Designing a small binder for a Quillaja saponaria cysteine proteinase inhibitor

A phenylalanine stands out on the long helix of the target, a cysteine proteinase inhibitor from Quillaja saponaria. The starting binder, 89 residues long, sets its own helix against this ring and pairs its first strand with a neighbouring target strand. All structures and binding outcomes here come from computation, not measurement.

Target: MSSSCRTDSVEENFVRETKDVIEKQAVYAVQEYNKEKKSNLEFKRVVSSRQQEIPRILNITLEAKLGKDIKIYEAKLVKRGATFKLEAFKPVGEGSSGSGSLPGAMFFDIED

Starting binder: QDEELFPLNGNFQFEFEFEPDGTTALRVEAIDPDGTQIRYRVKIINDTGRVIPDFIITRRGRPIPLTRRLRRRILRRIRRHLRRLARIQ

Computed backbone of the complex, before any changes:
């Protein structure tokens, strides 16, 4: 196993590792959705993720393509034993309530 | 000791945003039962540079001084969370 990046700061490694982990979880959620629904979504990117430790829940907002259509989806993974189970996967539609449209609407901004 | 005052055993919530231009932001929030709130922010722009604000810790709305030791404990707590996530394939 070769190391590709040894001169990065600890903080850079931390954020990069986080991004890699979340992308793998998002790919997993798409794969599980495709198996369950006999669908063929193509994962494109992660938009955002919110993660709770207890109980272990991953909420992932991701972009995926079906045919020519690219849409945003919300996935919920819940840890059941040793693995995550996909408990929800739905499009973020134009007709849904506006309350969940942007994760950045939270009161979490420090620079405010 | 810092551990007795700030046990860091609350239920942490982590929020990540990924922009199409490669910008990544991490926000961490935790609230201990005694009302201690931790907010941490990191921003990386296009994997070529970043801005890392320090932690902001408040207790019941009031800022608490962040020692270097407490900062390291919080970072270790966050990294532990990520390592546990990485073990789940």
């Amino acid at each position: 196993m070769s190391s590709s990046c040894r001169t990065d700061s600890v903080e850079e490694n931390f954020v990069r590792e986080t991004k890699d982990v979340i992308e793998k979880q998002a790919v997993y959620a798409v794969q599980e959705y495709n198996k369950e629904k006999k669908s063929n979504l193509e994962f494109k990117r992660v938009v955002s993720s919110r993660q709770q430790e207890i109980p272990r829940i991953l909420n992932i907002t991701l972009e995926a393509k079906l045919g020519k259509d690219i849409k945003i989806y919300e996935a919920k993974l819940v840890k059941r034993g040793a693995t995550f189970k996909l408990e929800a996967f739905k499009p973020v539609g134009e007709g849904s309530s506006g309350s969940g449209s942007l994760p950045g609407a939270m009161f979490f901004d420090i620079e405010d | 000791q810092d551990e007795e005052l700030f046990p860091l055993n609350g239920n942490f919530q982590f929020e990540f945003e990924f922009e199409p231009d490669g910008t990544t932001a991490l926000r961490v929030e935790a609230i201990d039962p005694d009302g201690t709130q931790i907010r941490y922010r990191v921003k990386i722009i296009n994997d070529t540079g970043r801005v890392i604000p320090d932690f902001i810790i408040t207790r019941r709305g009031r800022p608490i001084p962040l020692t270097r030791r407490l900062r390291r404990r919080i970072l270790r707590r966050i990294r532990r969370h990520l390592r546990r996530l990485a073990r789940i394939q």

Changes always name binder residues. The first variant makes E17V and F18E in the first strand. E17 grazes target V47 and S48, while F18 packs against target K19, I22, V46 and V47. The variant is predicted to associate more readily than the start, and both changes stay. V17 has no steady contact and E18 only brushes target R45, but the strand pairing slides, moving binder F12 from target E53 to Q51. The shift may matter more than either side chain.

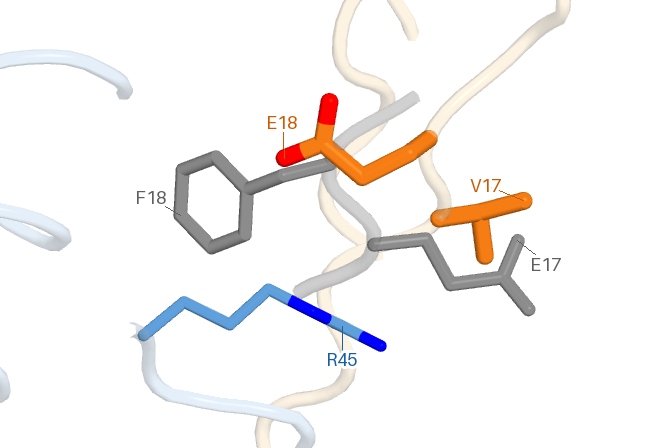
E17V and F18E near target R45, with old side chains gray, new ones orange and target residues blue. The close-ups each come from a single predicted structure, whose polar contacts are dashed; the description keeps to bonds found in a majority of the models.

Next come E29Q, at a position without steady contact, and R84V, where arginine grazes target E53. This variant is predicted to fall far short of the best design so far. It has no reliable pose, which such sparse contacts do not explain.

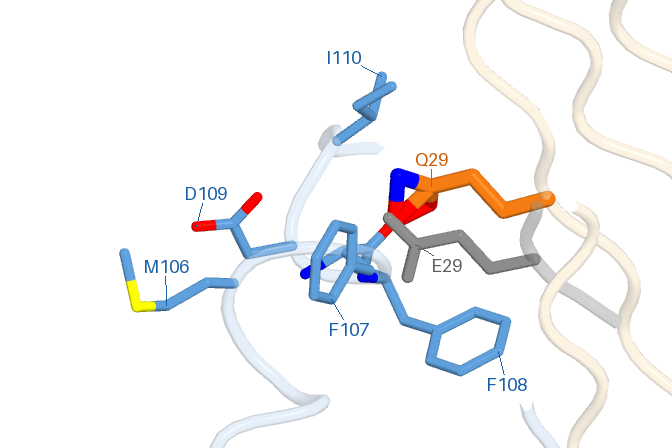
E29Q beside target M106 through I110.

F14V shrinks a binder ring that lies against target T18, I22 and Q51. Judged against the best design so far, it greatly diminishes predicted binding. No dependable pose emerges; valine is probably too short to fill the space between the target's helix and strand.

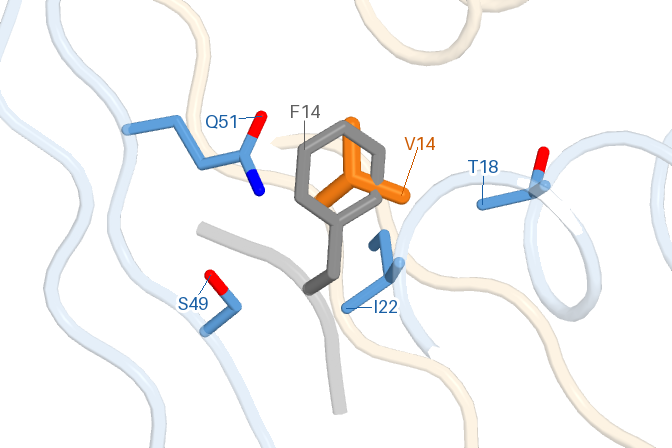
F14V with target T18, I22, S49 and Q51.

Q37W and R41Y replace third-strand residues that have no steady contact. The modelled complex seems far more loosely bound. Neither ring finds a partner and the pairing slips back toward its starting position, so any harm is probably indirect.

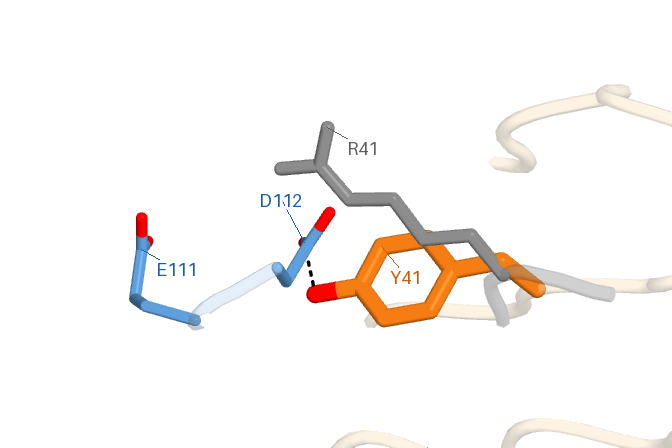
R41Y near target E111 and D112.

R77L and A86S alter the binder's helix, where R77 forms a salt bridge with target E53 and A86 touches target V21. The variant is predicted to associate far less readily and lacks a settled pose. The lost charge pair or the hydroxyl beside a nonpolar group could be responsible.

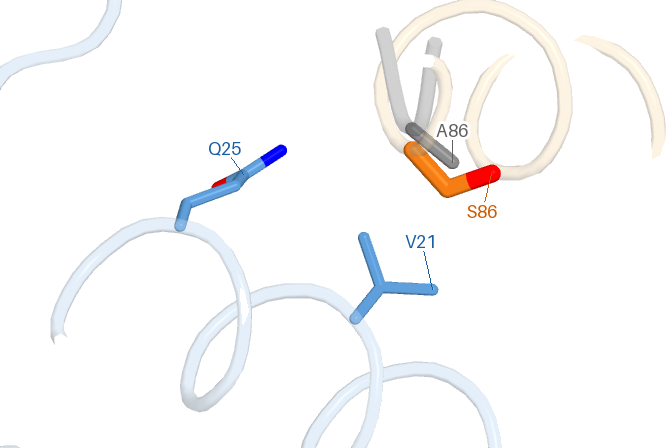
A86S beside target V21 and Q25.

R79K swaps an arginine that lies on target F14 and pairs with target E17. It is predicted to underperform the best design so far by a wide margin. Lysine holds neither contact and the pose shifts, suggesting that arginine's reach and flat tip matter beyond its charge.

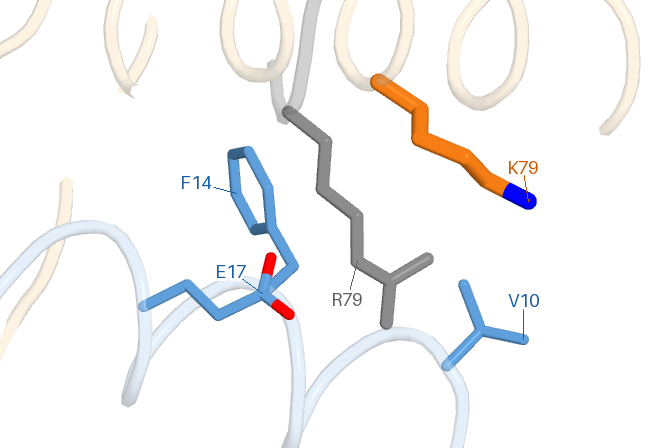
R79K with target V10, F14 and E17.

R27H and I52W change two strand residues without steady target contacts. Together they sharply reduce predicted binding. The model finds no reliable pose, and the contacts offer no explanation.

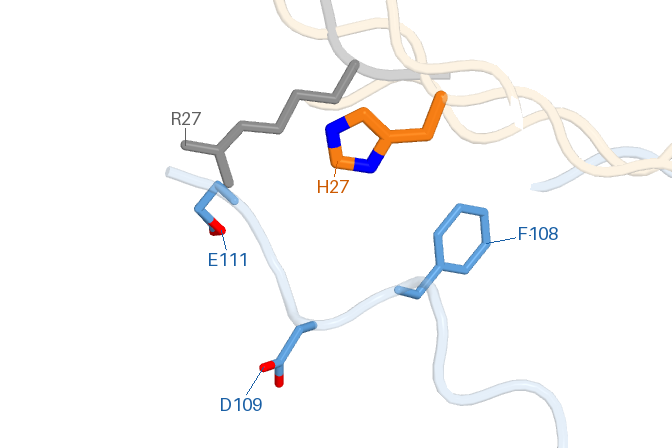
R27H near target F108, D109 and E111.

L85R and I88Q sit near the binder's end. L85 touches target R56 and L58, and I88 touches target Q25, Y28 and F84. The complex is expected to be much looser, and its pose is uncertain. Polar groups probably suit this largely nonpolar patch poorly, and R85 could repel target R56.

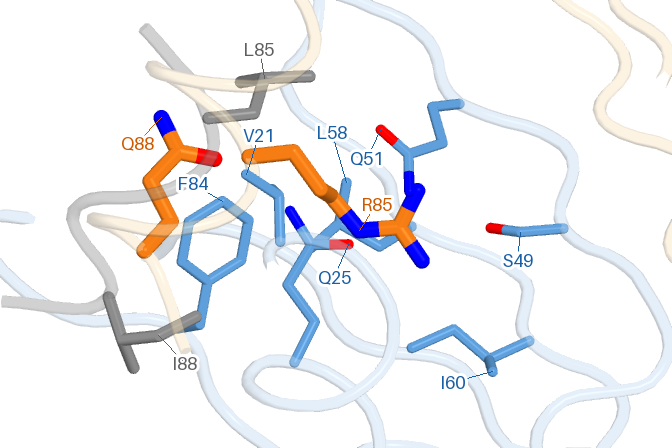
L85R and I88Q with target Q25, L58 and F84.

R83E and R84E reverse two helix charges. R83 pairs with target E17, and R84 grazes target E53. The variant is predicted to associate much less readily. E84 gains a salt bridge to target K79, but E83 loses contact and the pose shifts. Repulsion from target E17 may outweigh the new pair.

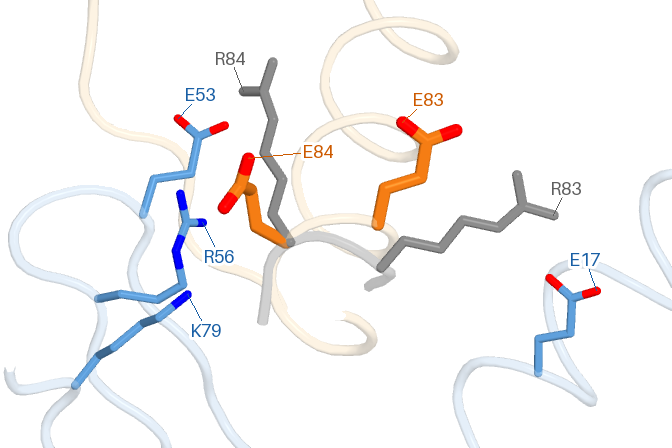
R83E and R84E with target E17, E53, R56 and K79.

F12W and I45N follow. The F12 backbone bonds to target Q51, while I45 has no steady contact. Predicted binding falls well below that of the best design so far. W12 bonds to and rests on target E53, and binder F14 leaves target T18 and I22. That lost packing may contribute, though neither change is isolated.

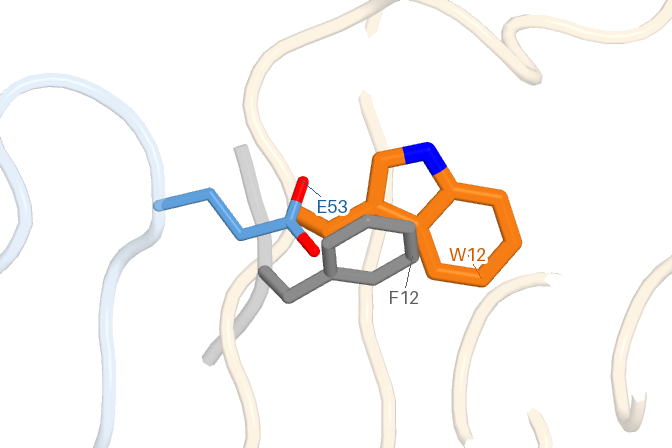
F12W beside target E53.

F14K and R77K put lysines in place of the ring against target T18 and I22 and the arginine paired with target E53. They greatly diminish predicted binding, leaving no trustworthy pose. As with valine, losing the ring at binder position 14 is a plausible cause.

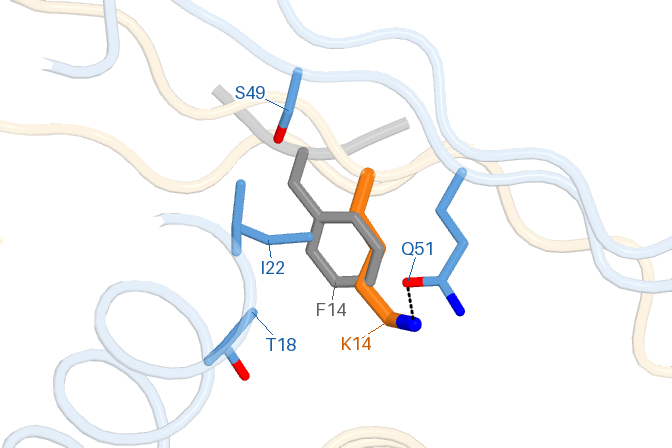
F14K with target T18, I22, S49 and Q51.

P53R replaces a fourth-strand proline that touches target E11. The modelled complex seems more tightly bound, and the change is kept. R53 preserves the contact and adds a salt bridge to that glutamate, the likely source of the gain. The pairing also moves, returning binder F12 to target E53.

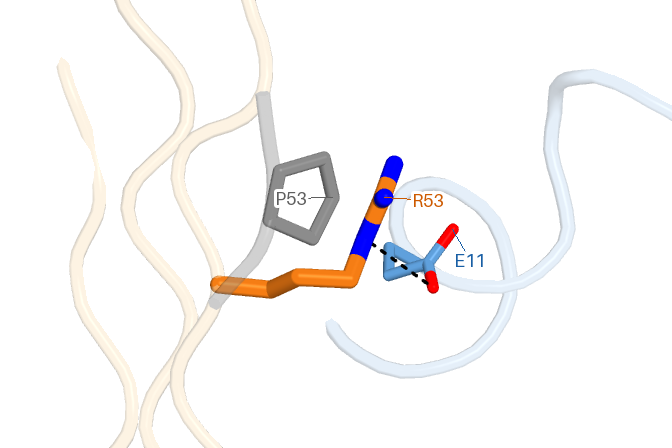
P53R beside target E11.

L85F enlarges a leucine that touches target R56 and bonds through its backbone to target Q25. The variant is predicted to associate less readily than the P53R design. The ring reaches target K24, Q25, Y28 and F84, but the pose shifts and binder L26, Y40 and V51 lose contacts along the target's helix. The extra bulk may lever them away.

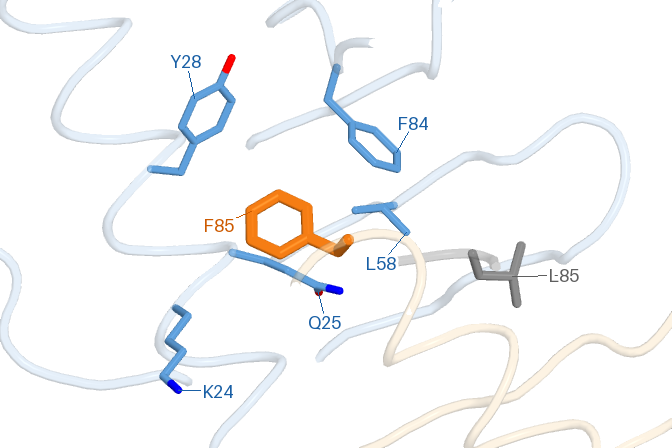
L85F with target K24, Q25, Y28, L58 and F84.

F12T and E15I affect the paired edge, where the F12 backbone bonds to target E53 and E15 forms a salt bridge with target R50. The pair is predicted to underperform badly, with no dependable pose. Isoleucine cannot keep the bridge, though threonine may share the blame.

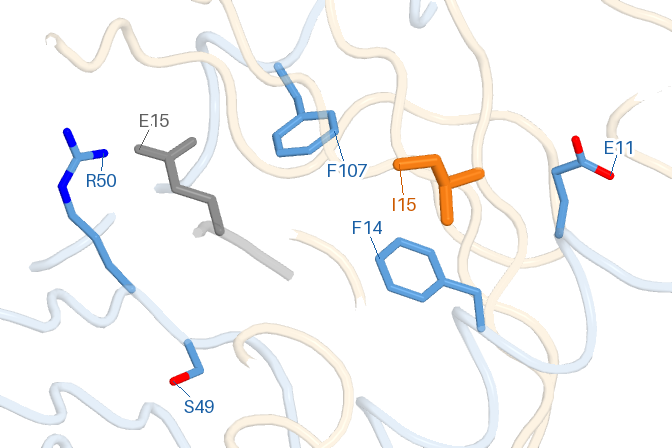
E15I with target S49, R50 and F107.

Y40W and V42I enlarge two third-strand residues. Y40 touches target F14, and V42 touches target E11 and V15. Judged against the best design so far, they improve predicted binding, and both are carried forward. W40 spans target V10, E11 and F14, I42 keeps valine's partners, and binder F14 now meets target F14. Fuller packing around the target's ring probably helps.

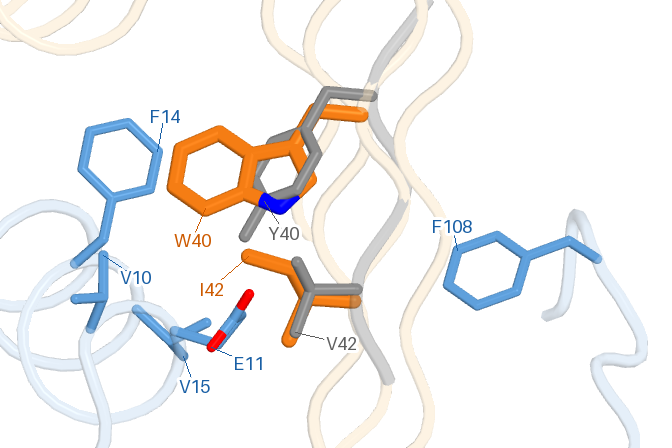
Y40W and V42I with target V10, E11, F14 and V15.

H81R and L82Y change helix neighbours. H81 rests on target E53, and L82 on target F14, E17, T18 and V21. The modelled complex seems more loosely bound. R81 forms a salt bridge with target E53, but Y82 keeps only target F14 and T18, and binder I78 leaves the target's ring. Tyrosine may fit less snugly than leucine.

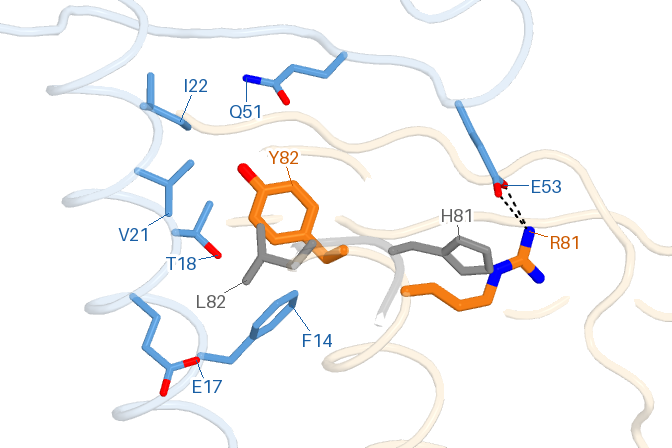
H81R and L82Y with target F14, T18, V21 and E53.

L75H, at a leucine grazing target V10, is combined with L85F, at the leucine beside target R56. The variant is predicted to associate far less readily. H75 hydrogen-bonds to target E11 and F85 touches target Q51, L58 and F84, yet binder F14 and V28 lose target F14, and W40 loses target V10. The newcomers may crowd out better packing.

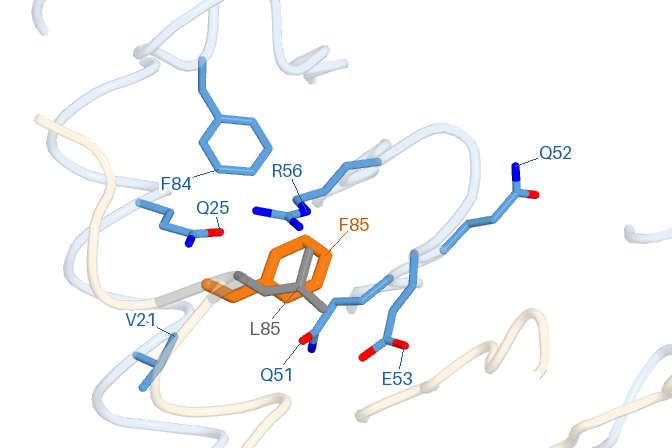
L85F with target Q25, Q51, E53, R56 and F84.

V28Y and I42W add rings where V28 touches target F14 and I42 touches target E11 and V15. The variant is predicted to trail the best design so far by a long way. Y28 hydrogen-bonds to target T18 and W42 reaches target F14, but binder F14 and L26 lose that ring. The space is probably overfilled.

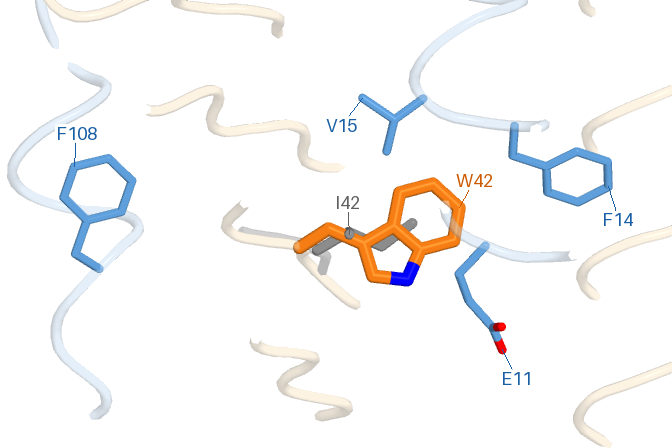
I42W with target E11, F14, V15 and F108.

The best design overall carries E17V, F18E, Y40W, V42I and P53R. It has a confidently modelled interface and is predicted to bind far better than the start.

Final binder: QDEELFPLNGNFQFEFVEEPDGTTALRVEAIDPDGTQIRWRIKIINDTGRVIRDFIITRRGRPIPLTRRLRRRILRRIRRHLRRLARIQ

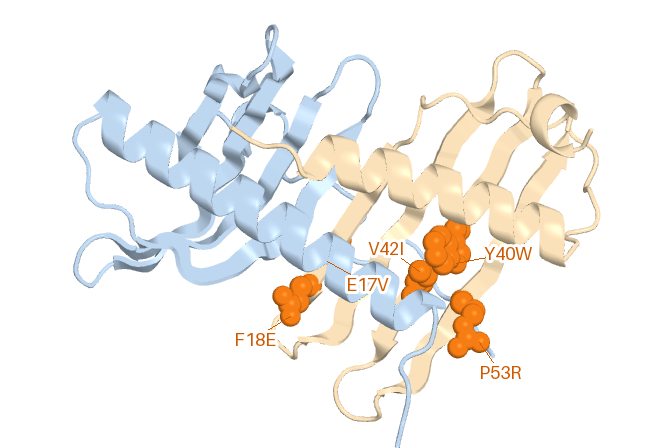
The final complex, target pale blue and binder pale orange, with side chains that differ from the start as orange spheres.

The predictions favor a close nonpolar shell around target F14, made from binder F14, L26, V28, W40, I78 and L82, with I42 on target V15. Beside it, the binder's backbone pairs along target V47 to E53. Binder position 14 appears to need its ring, while the preferred designs keep aliphatic residues at 28, 42, 82, 85 and 88.

Around this core, the predictions favor arginines at binder 53 and 71 facing target E11, and at 79 facing target E17. They disfavor lysine at 79, phenylalanine at 85, and the paired changes that put acids at 83 and 84 or polar groups at 85 and 88. Above all, they argue against extra bulk that gains local contacts while displacing the packing on the target's helix.